Engineer: A lone tryptophan sits on a helix in the binding site of our target, acyl-coenzyme A thioesterase THEM4.

The target sequence: MTRLDRGAAGTCVLGIAHEGPPGYGHGGISAVLLDELMGWACAAAGMPGMTVSLQMRYHRPVPLESPLRVLAHVTGTEGRKEYVTGSITTEDDLSTVLVAAEGVFVSPDPEHAQALFPGMGGASR

The starting minibinder, 64 residues long: MFPPDYGDEVTFTKGEFLELAKDLLENFPDDAKLPLKIESINKEIVLTLKDILKRQIKRLKYPI

Structure prediction before any mutation:
């Protein structure tokens, strides 16, 4: 099974500071988490990039005080354009996707990459 | 967007996501923690919500 060759995984726990609806995380925080992990997936693929569009699907509320797993991976590239998918689950039920995302990222030309992604292109994987 | 309805699908352009990130940066406490541990780099990197947002805003502002 090929795991994260062009992907990234992360974990976090949301608390009351991240609350939107009572007992659940703010929907904007989900978008931030997915954009962050998708960016790391692009970097892991050797093409750090910036978000051009982000399509979010909010299937279920994201609970507070529950360990979350955020996954992202690059599904394809076309020149400097990168297609990325991502998801949020709880750690104790990886089969139930709470929030999903499809993103389009664009890798800047090398002249601008160091300013936007210092150290990412050379970082250990 | 806040809070989203279940089953909702929301698409952000670059500019719309920039505005979301700015709104979040202004509306969450300065010391709000979001300890995000990244597995793909062989180290635990712990980032605050503010650190993540500032980086995303910087990237979204560059014309590409």
């Amino acid at each position: 099974m090929t795991r994260l060759d062009r992907g990234a995984a992360g974990t976090c726990v949301l608390g009351i500071a991240h609350e939107g609806p009572p007992g659940y995380g703010h929907g904007g925080i989900s978008a931030v988490l997915l954009d962050e992990l998708m960016g790391w997936a692009c970097a892991a693929a050797g093409m750090p990039g910036m978000t051009v569009s982000l399509q979010m699907r909010y299937h279920r509320p994201v609970p507070l005080e529950s360990p979350l797993r955020v996954l992202a991976h690059v599904t394809g590239t076309e020149g400097r354009k990168e297609y990325v998918t991502g998801s949020i689950t709880t750690e104790d039920d990886l089969s139930t996707v709470l929030v999903a995302a499809e993103g389009v990222f664009v890798s800047p030309d090398p002249e601008h990459a160091q300013a936007l992604f210092p150290g990412m292109g050379g970082a250990s994987r | 967007m806040f809070p989203p309805d279940y089953g909702d699908e929301v698409t952000f352009t670059k500019g719309e996501f920039l505005e979301l990130a700015k709104d979040l940066l202004e509306n969450f406490p300065d010391d709000a923690k979001l300890p995000l541990k990244i597995e793909s780099i062989n180290k635990e990197i712990v980032l605050t919500l503010k650190d993540i947002l500032k980086r995303q805003i910087k990237r979204l502002k560059y014309p590409i």

Analyst: All structures and binding effects here are computed, not measured. The binder pairs with two target strands and lays side chains over the helix bearing that tryptophan, Trp40.

Engineer: Each round alters the working design, the best binder so far. How would binding shift with L47I, where a strand leucine grazes target Glu36?

Analyst: It is predicted not to shift. Isoleucine also only grazes Glu36, so its branching probably matters little. Leu47 stays.

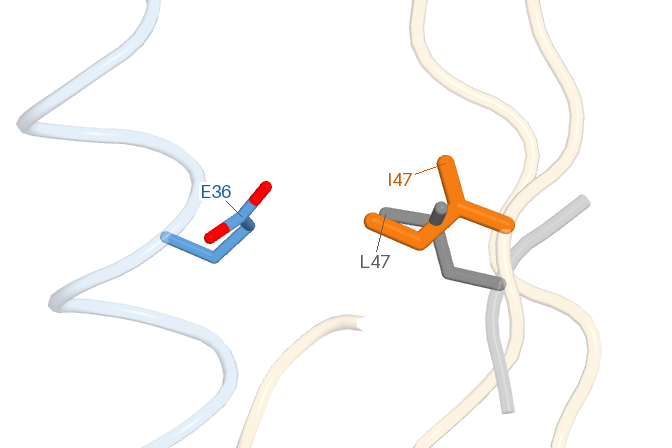
L47I beside target Glu36, with the old side chain gray, the new one orange and target residues blue. These views use one predicted model apiece and draw its polar contacts as dashes; the text goes by what most predictions agree on, which may be fewer bonds.

Engineer: Binder Phe12 pairs its backbone with target Leu54 and rests against Met56. Does F12L weaken or strengthen the grip?

Analyst: Neither, as modelled. The Met56 contact goes, as does binder Phe17's contact with Leu54, but the backbone pairing survives and may matter more. Phe12 stays.

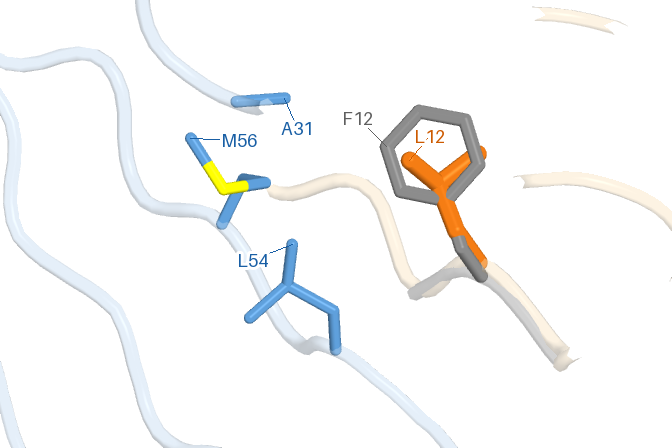
F12L with target Ala31, Leu54 and Met56.

Engineer: On the binder's second strand, Ser40 touches target Ala8. Would S40A leave binding unaffected?

Analyst: No, predicted binding rises. Alanine keeps that contact and adds target Trp40, whose ring probably suits a methyl group better than a hydroxyl. S40A joins the working design.

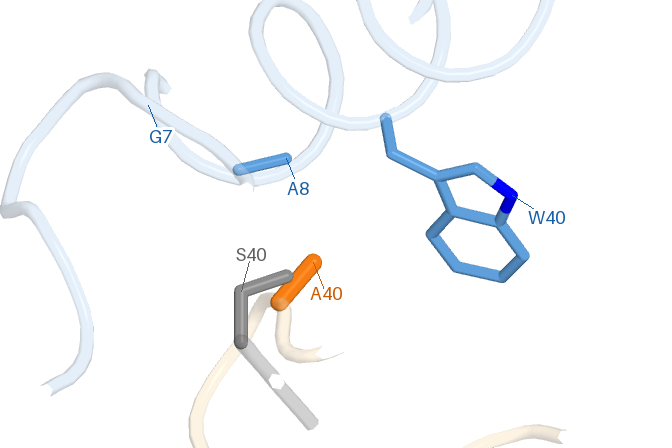
S40A with target Gly7, Ala8 and Trp40.

Engineer: Phe17, on the binder's first helix, contacts target Ala31, Val32, Asp35 and Leu54, while its loop residue Phe28 meets target His18 and Ile29. How does F17M/F28Y rank?

Analyst: Below the working design in predicted binding, so it is dropped. Methionine loses Ala31 and Val32, and tyrosine loses Ile29. Thinner coverage of the target helix may be the cause, but this round cannot apportion blame.

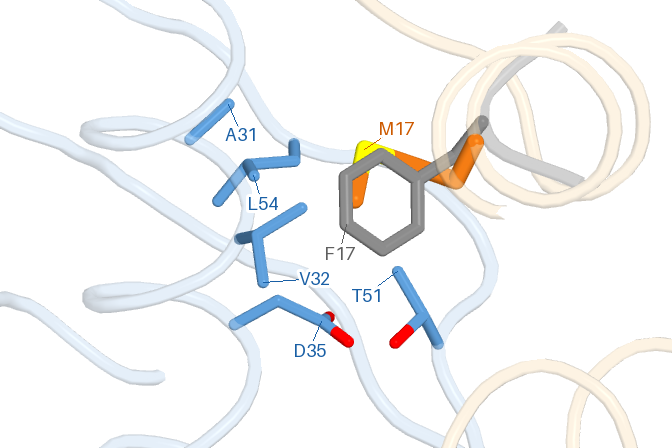
F17M with target Ala31, Val32, Asp35 and Leu54.

Engineer: Glu9, on the binder's first strand, hydrogen-bonds to target Gln55, forms a salt bridge with Arg57 and lies against both. What would E9D do?

Analyst: Binding is expected to weaken, so Glu9 stays. Aspartate keeps the hydrogen bond but loses the bridge and the packing against Gln55. Its charge is the same, which points to its shorter reach.

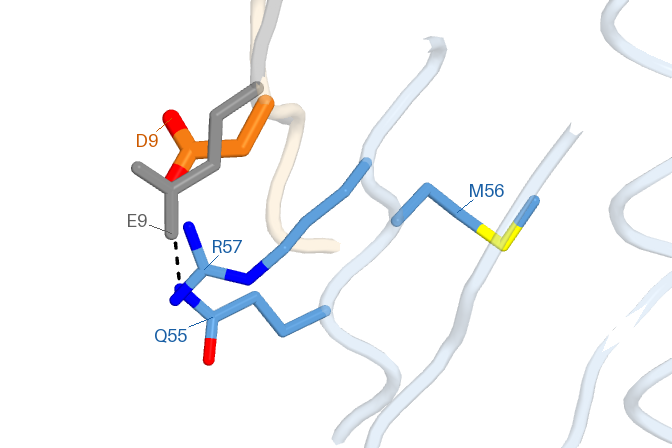
E9D with target Gln55, Met56 and Arg57.

Engineer: E9H/L34R replaces that glutamate and a loop leucine touching target Cys12, Leu14 and His18. Weaker or stronger?

Analyst: Stronger, by prediction, and both substitutions carry forward. Histidine lies against target Gln55 and Arg57 without a salt bridge. Arginine hydrogen-bonds to the target backbone at Val13 and Leu14, contacts Gly15 and His18, and pairs with Glu65. These polar anchors plausibly help, though neither substitution is tested alone.

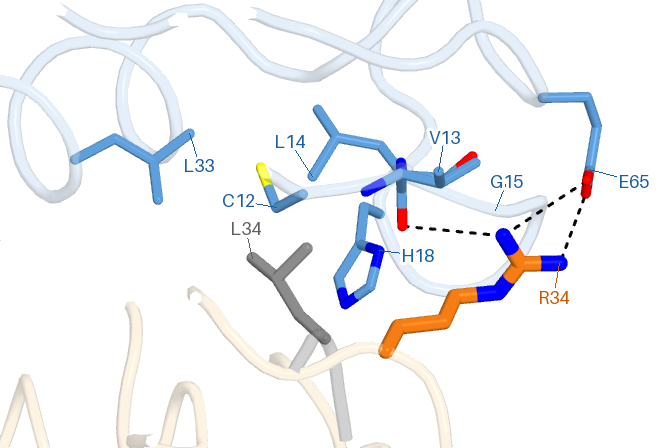
L34R with target Val13, Leu14, Gly15, His18 and Glu65.

Engineer: Binder Phe17 still spans target Ala31, Val32, Asp35 and Leu54. Would F17M alone leave binding unaffected?

Analyst: Yes, essentially, in the prediction. Methionine again loses Ala31 and Val32, but its remaining hold on Asp35 and Leu54 may suffice. Phe17 stays.

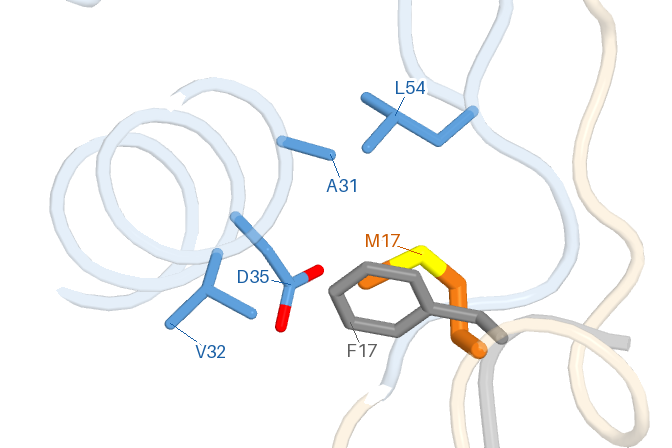
F17M with target Ala31, Val32, Asp35 and Leu54.

Engineer: Arg59, on the binder's second helix, leans on target Phe117 and Met120. Where does R59F rank?

Analyst: Level in computed binding, so it is not adopted. The ring keeps Phe117 and trades Met120 for target Leu116 and Arg125, suggesting the position can do without its charge.

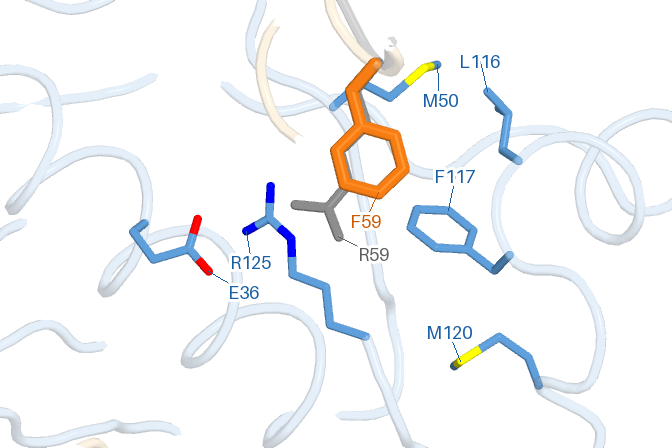
R59F with target Leu116, Phe117, Met120 and Arg125.

Engineer: Binder Lys14, on the first helix, touches target Val52 and bonds to it backbone to backbone. Binder Phe28 now meets target Ala17, His18, His26 and Ile29. How would K14R/F28Y shift binding?

Analyst: No shift is expected, and neither is kept. The old contacts persist, while arginine adds a hydrogen bond to the backbone of target Thr51, and tyrosine one to that of Glu19. These may merely replace bonds to water.

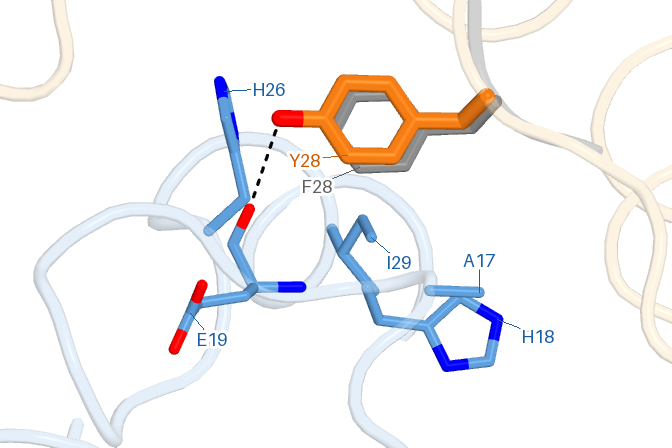
F28Y with target Ala17, His18, Glu19, His26 and Ile29.

Engineer: In the binder's loops, Phe2 has no lasting target contact, while Arg34 holds target Glu65 and the Val13 and Leu14 backbone. Does F2M/R34V loosen or tighten the grip?

Analyst: It greatly loosens the predicted grip and is discarded. Methionine finds target His26, but valine only touches Val13 and His18, with no hydrogen bonds or salt bridge. Binder Ile41 also loses target Trp40. Removing the arginine is the likelier cause, though it is not isolated.

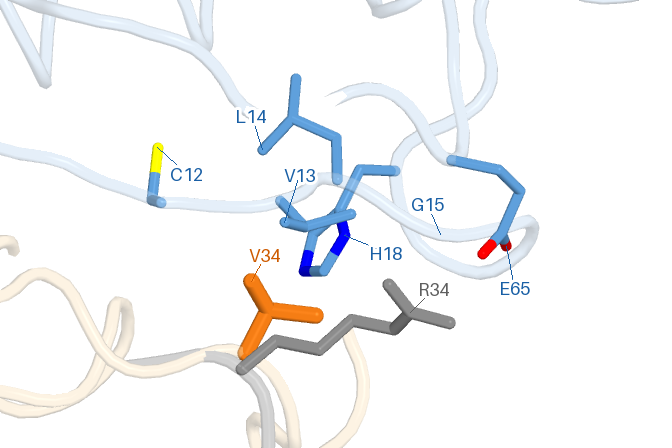
R34V with target Val13, Leu14, His18 and Glu65.

Engineer: K14R/F17M changes the lysine at target Val52 and the phenylalanine over the target helix. Is binding unaffected?

Analyst: Essentially yes, as modelled, so the working design stands. Arginine again reaches target Thr51, and methionine gives up Ala31 and Val32. Both positions seem to tolerate chemically similar replacements.

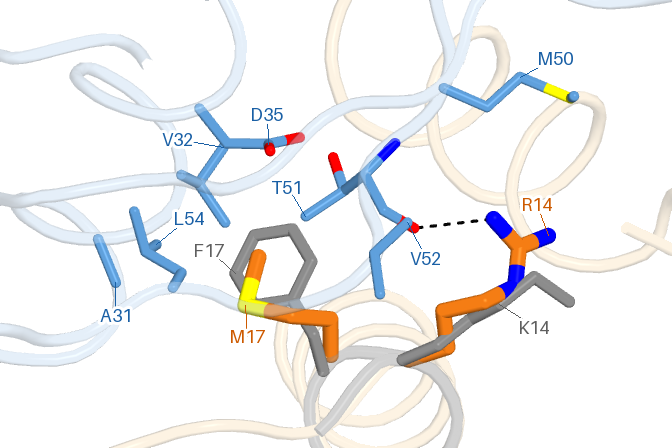
K14R/F17M with target Ala31, Val32, Thr51 and Val52.

Engineer: Ile52, on the binder's second helix, sits against target Glu36. How does I52V compare?

Analyst: Level in predicted binding. Valine still reaches Glu36, so the extra carbon appears dispensable. Ile52 stays.

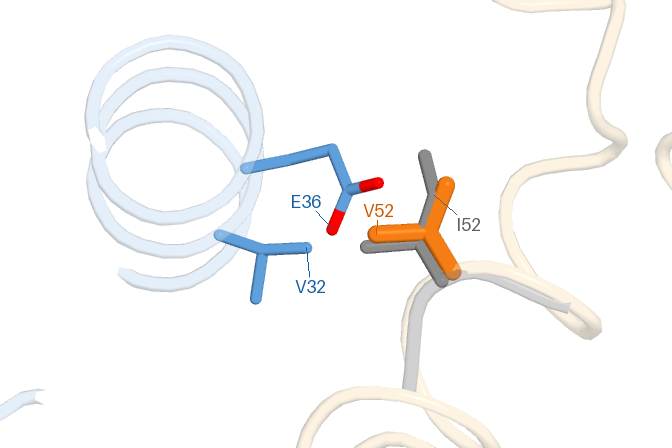
I52V with target Val32 and Glu36.

Engineer: Binder Lys37 pairs its strand backbone with target Thr11, and binder Leu49, on the second helix, covers target Ile29. What follows from K37D/L49A?

Analyst: Predicted binding weakens sharply, so neither is kept. Aspartate only skims Thr11, while alanine leaves Ile29 and just brushes target His18. Binder Phe28 and Arg34 lose contacts too. Disturbed strand pairing, lost hydrophobic bulk or both could be responsible.

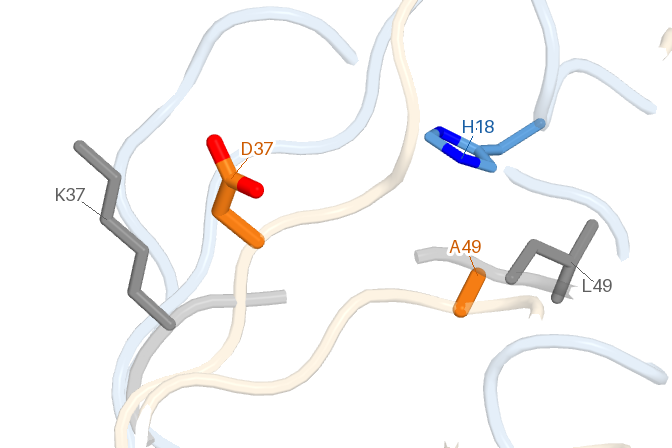
K37D/L49A near target His18, with the old binder laid onto the new pose.

Engineer: Asp8, on the binder's first strand, lightly touches target Met56, Arg57 and Tyr58. Does D8Q weaken or strengthen binding?

Analyst: Neither, by prediction, and Asp8 stays. Glutamine gains a backbone hydrogen bond with Tyr58 as binder Gly7 loses its own, probably an even exchange.

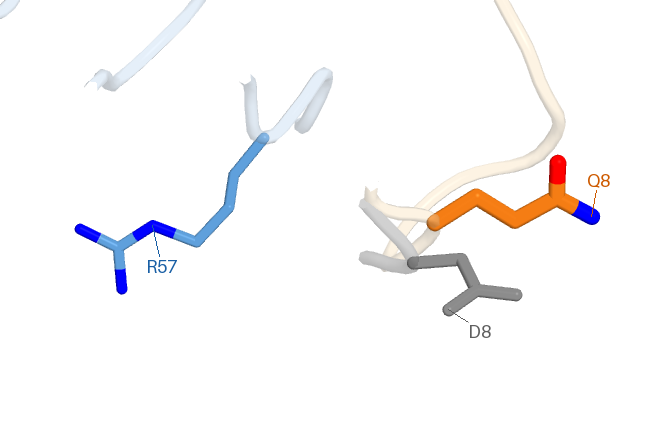
D8Q beside target Arg57.

Engineer: Binder Phe17 covers a patch including target Val32 and Asp35, and binder Ala40 nestles against target Ala8 and Trp40. Would F17D/A40K leave binding unaffected?

Analyst: No, predicted binding drops steeply, and the pair is rejected. The binder cannot be placed reliably, so no contacts explain the result. Aspartate might be repelled by Asp35, and lysine might crowd Trp40.

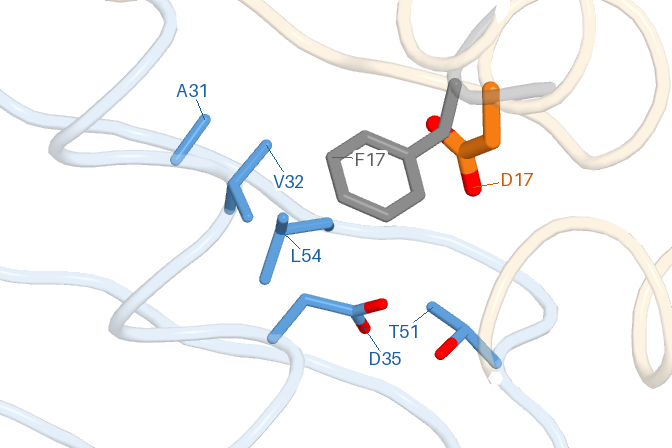
F17D with target Ala31, Val32, Asp35 and Leu54.

Engineer: F28R/R59F replaces the ring against target Ala17, His18, His26 and Ile29, and the arginine against target Phe117 and Met120. How does it rank?

Analyst: Level in modelled binding, so it is not adopted. Binder Arg28 keeps His26 and hydrogen-bonds to the target backbone at Ala17 and Glu19, perhaps offsetting lost packing. Binder Phe59 meets target Met50, Phe117 and Arg125.

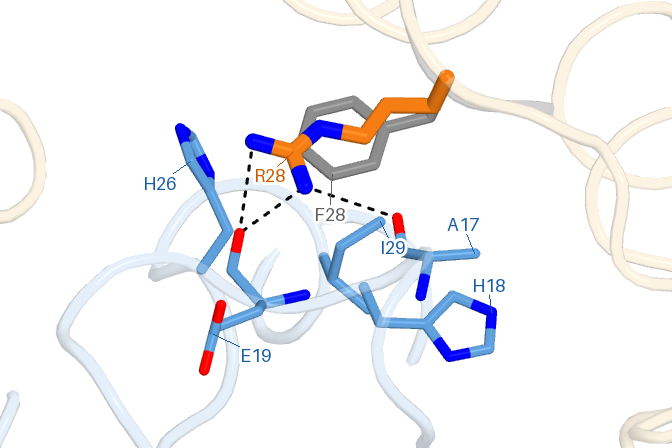
F28R with target Ala17, His18, Glu19, His26 and Ile29.

Engineer: Which design is best overall?

Analyst: The one carrying E9H/L34R/S40A, predicted to bind far better than the start: MFPPDYGDHVTFTKGEFLELAKDLLENFPDDAKRPLKIEAINKEIVLTLKDILKRQIKRLKYPI

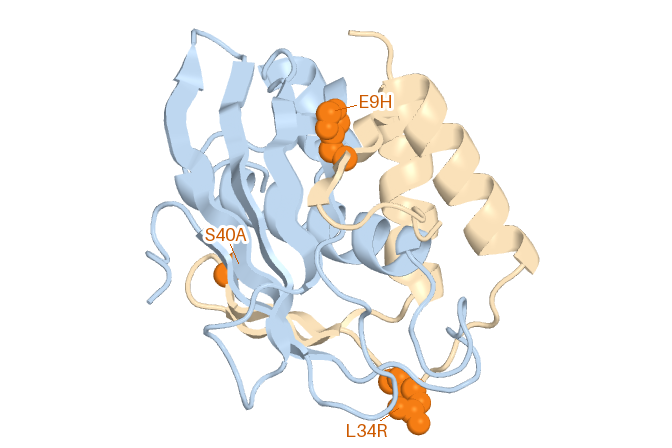
The final complex, target pale blue and binder pale orange, with the E9H/L34R/S40A side chains as orange spheres.

Engineer: What does this target want from a binder?

Analyst: The predictions favor backbone pairing on both sides of the site: binder Val10 and Phe12 with target Met56 and Leu54, and binder Lys37 and Glu39 with target Thr11 and Ala9. Between them, they favor hydrophobic cover for the target helix, with phenylalanine or methionine at binder position 17, probably leucine at 49, and alanine over serine at 40, beside the tryptophan. Arginine at 34, reaching the target's loop backbone and Glu65, is favored together with histidine at 9.

They disfavor shortening position 9 to aspartate, and the pairs that remove Arg34, put charges at 17 and 40, or change 37 while shrinking 49. Changing both rings at 17 and 28 also calls for caution, while extra hydrogen bonds from 14 and 28 bring no predicted gain.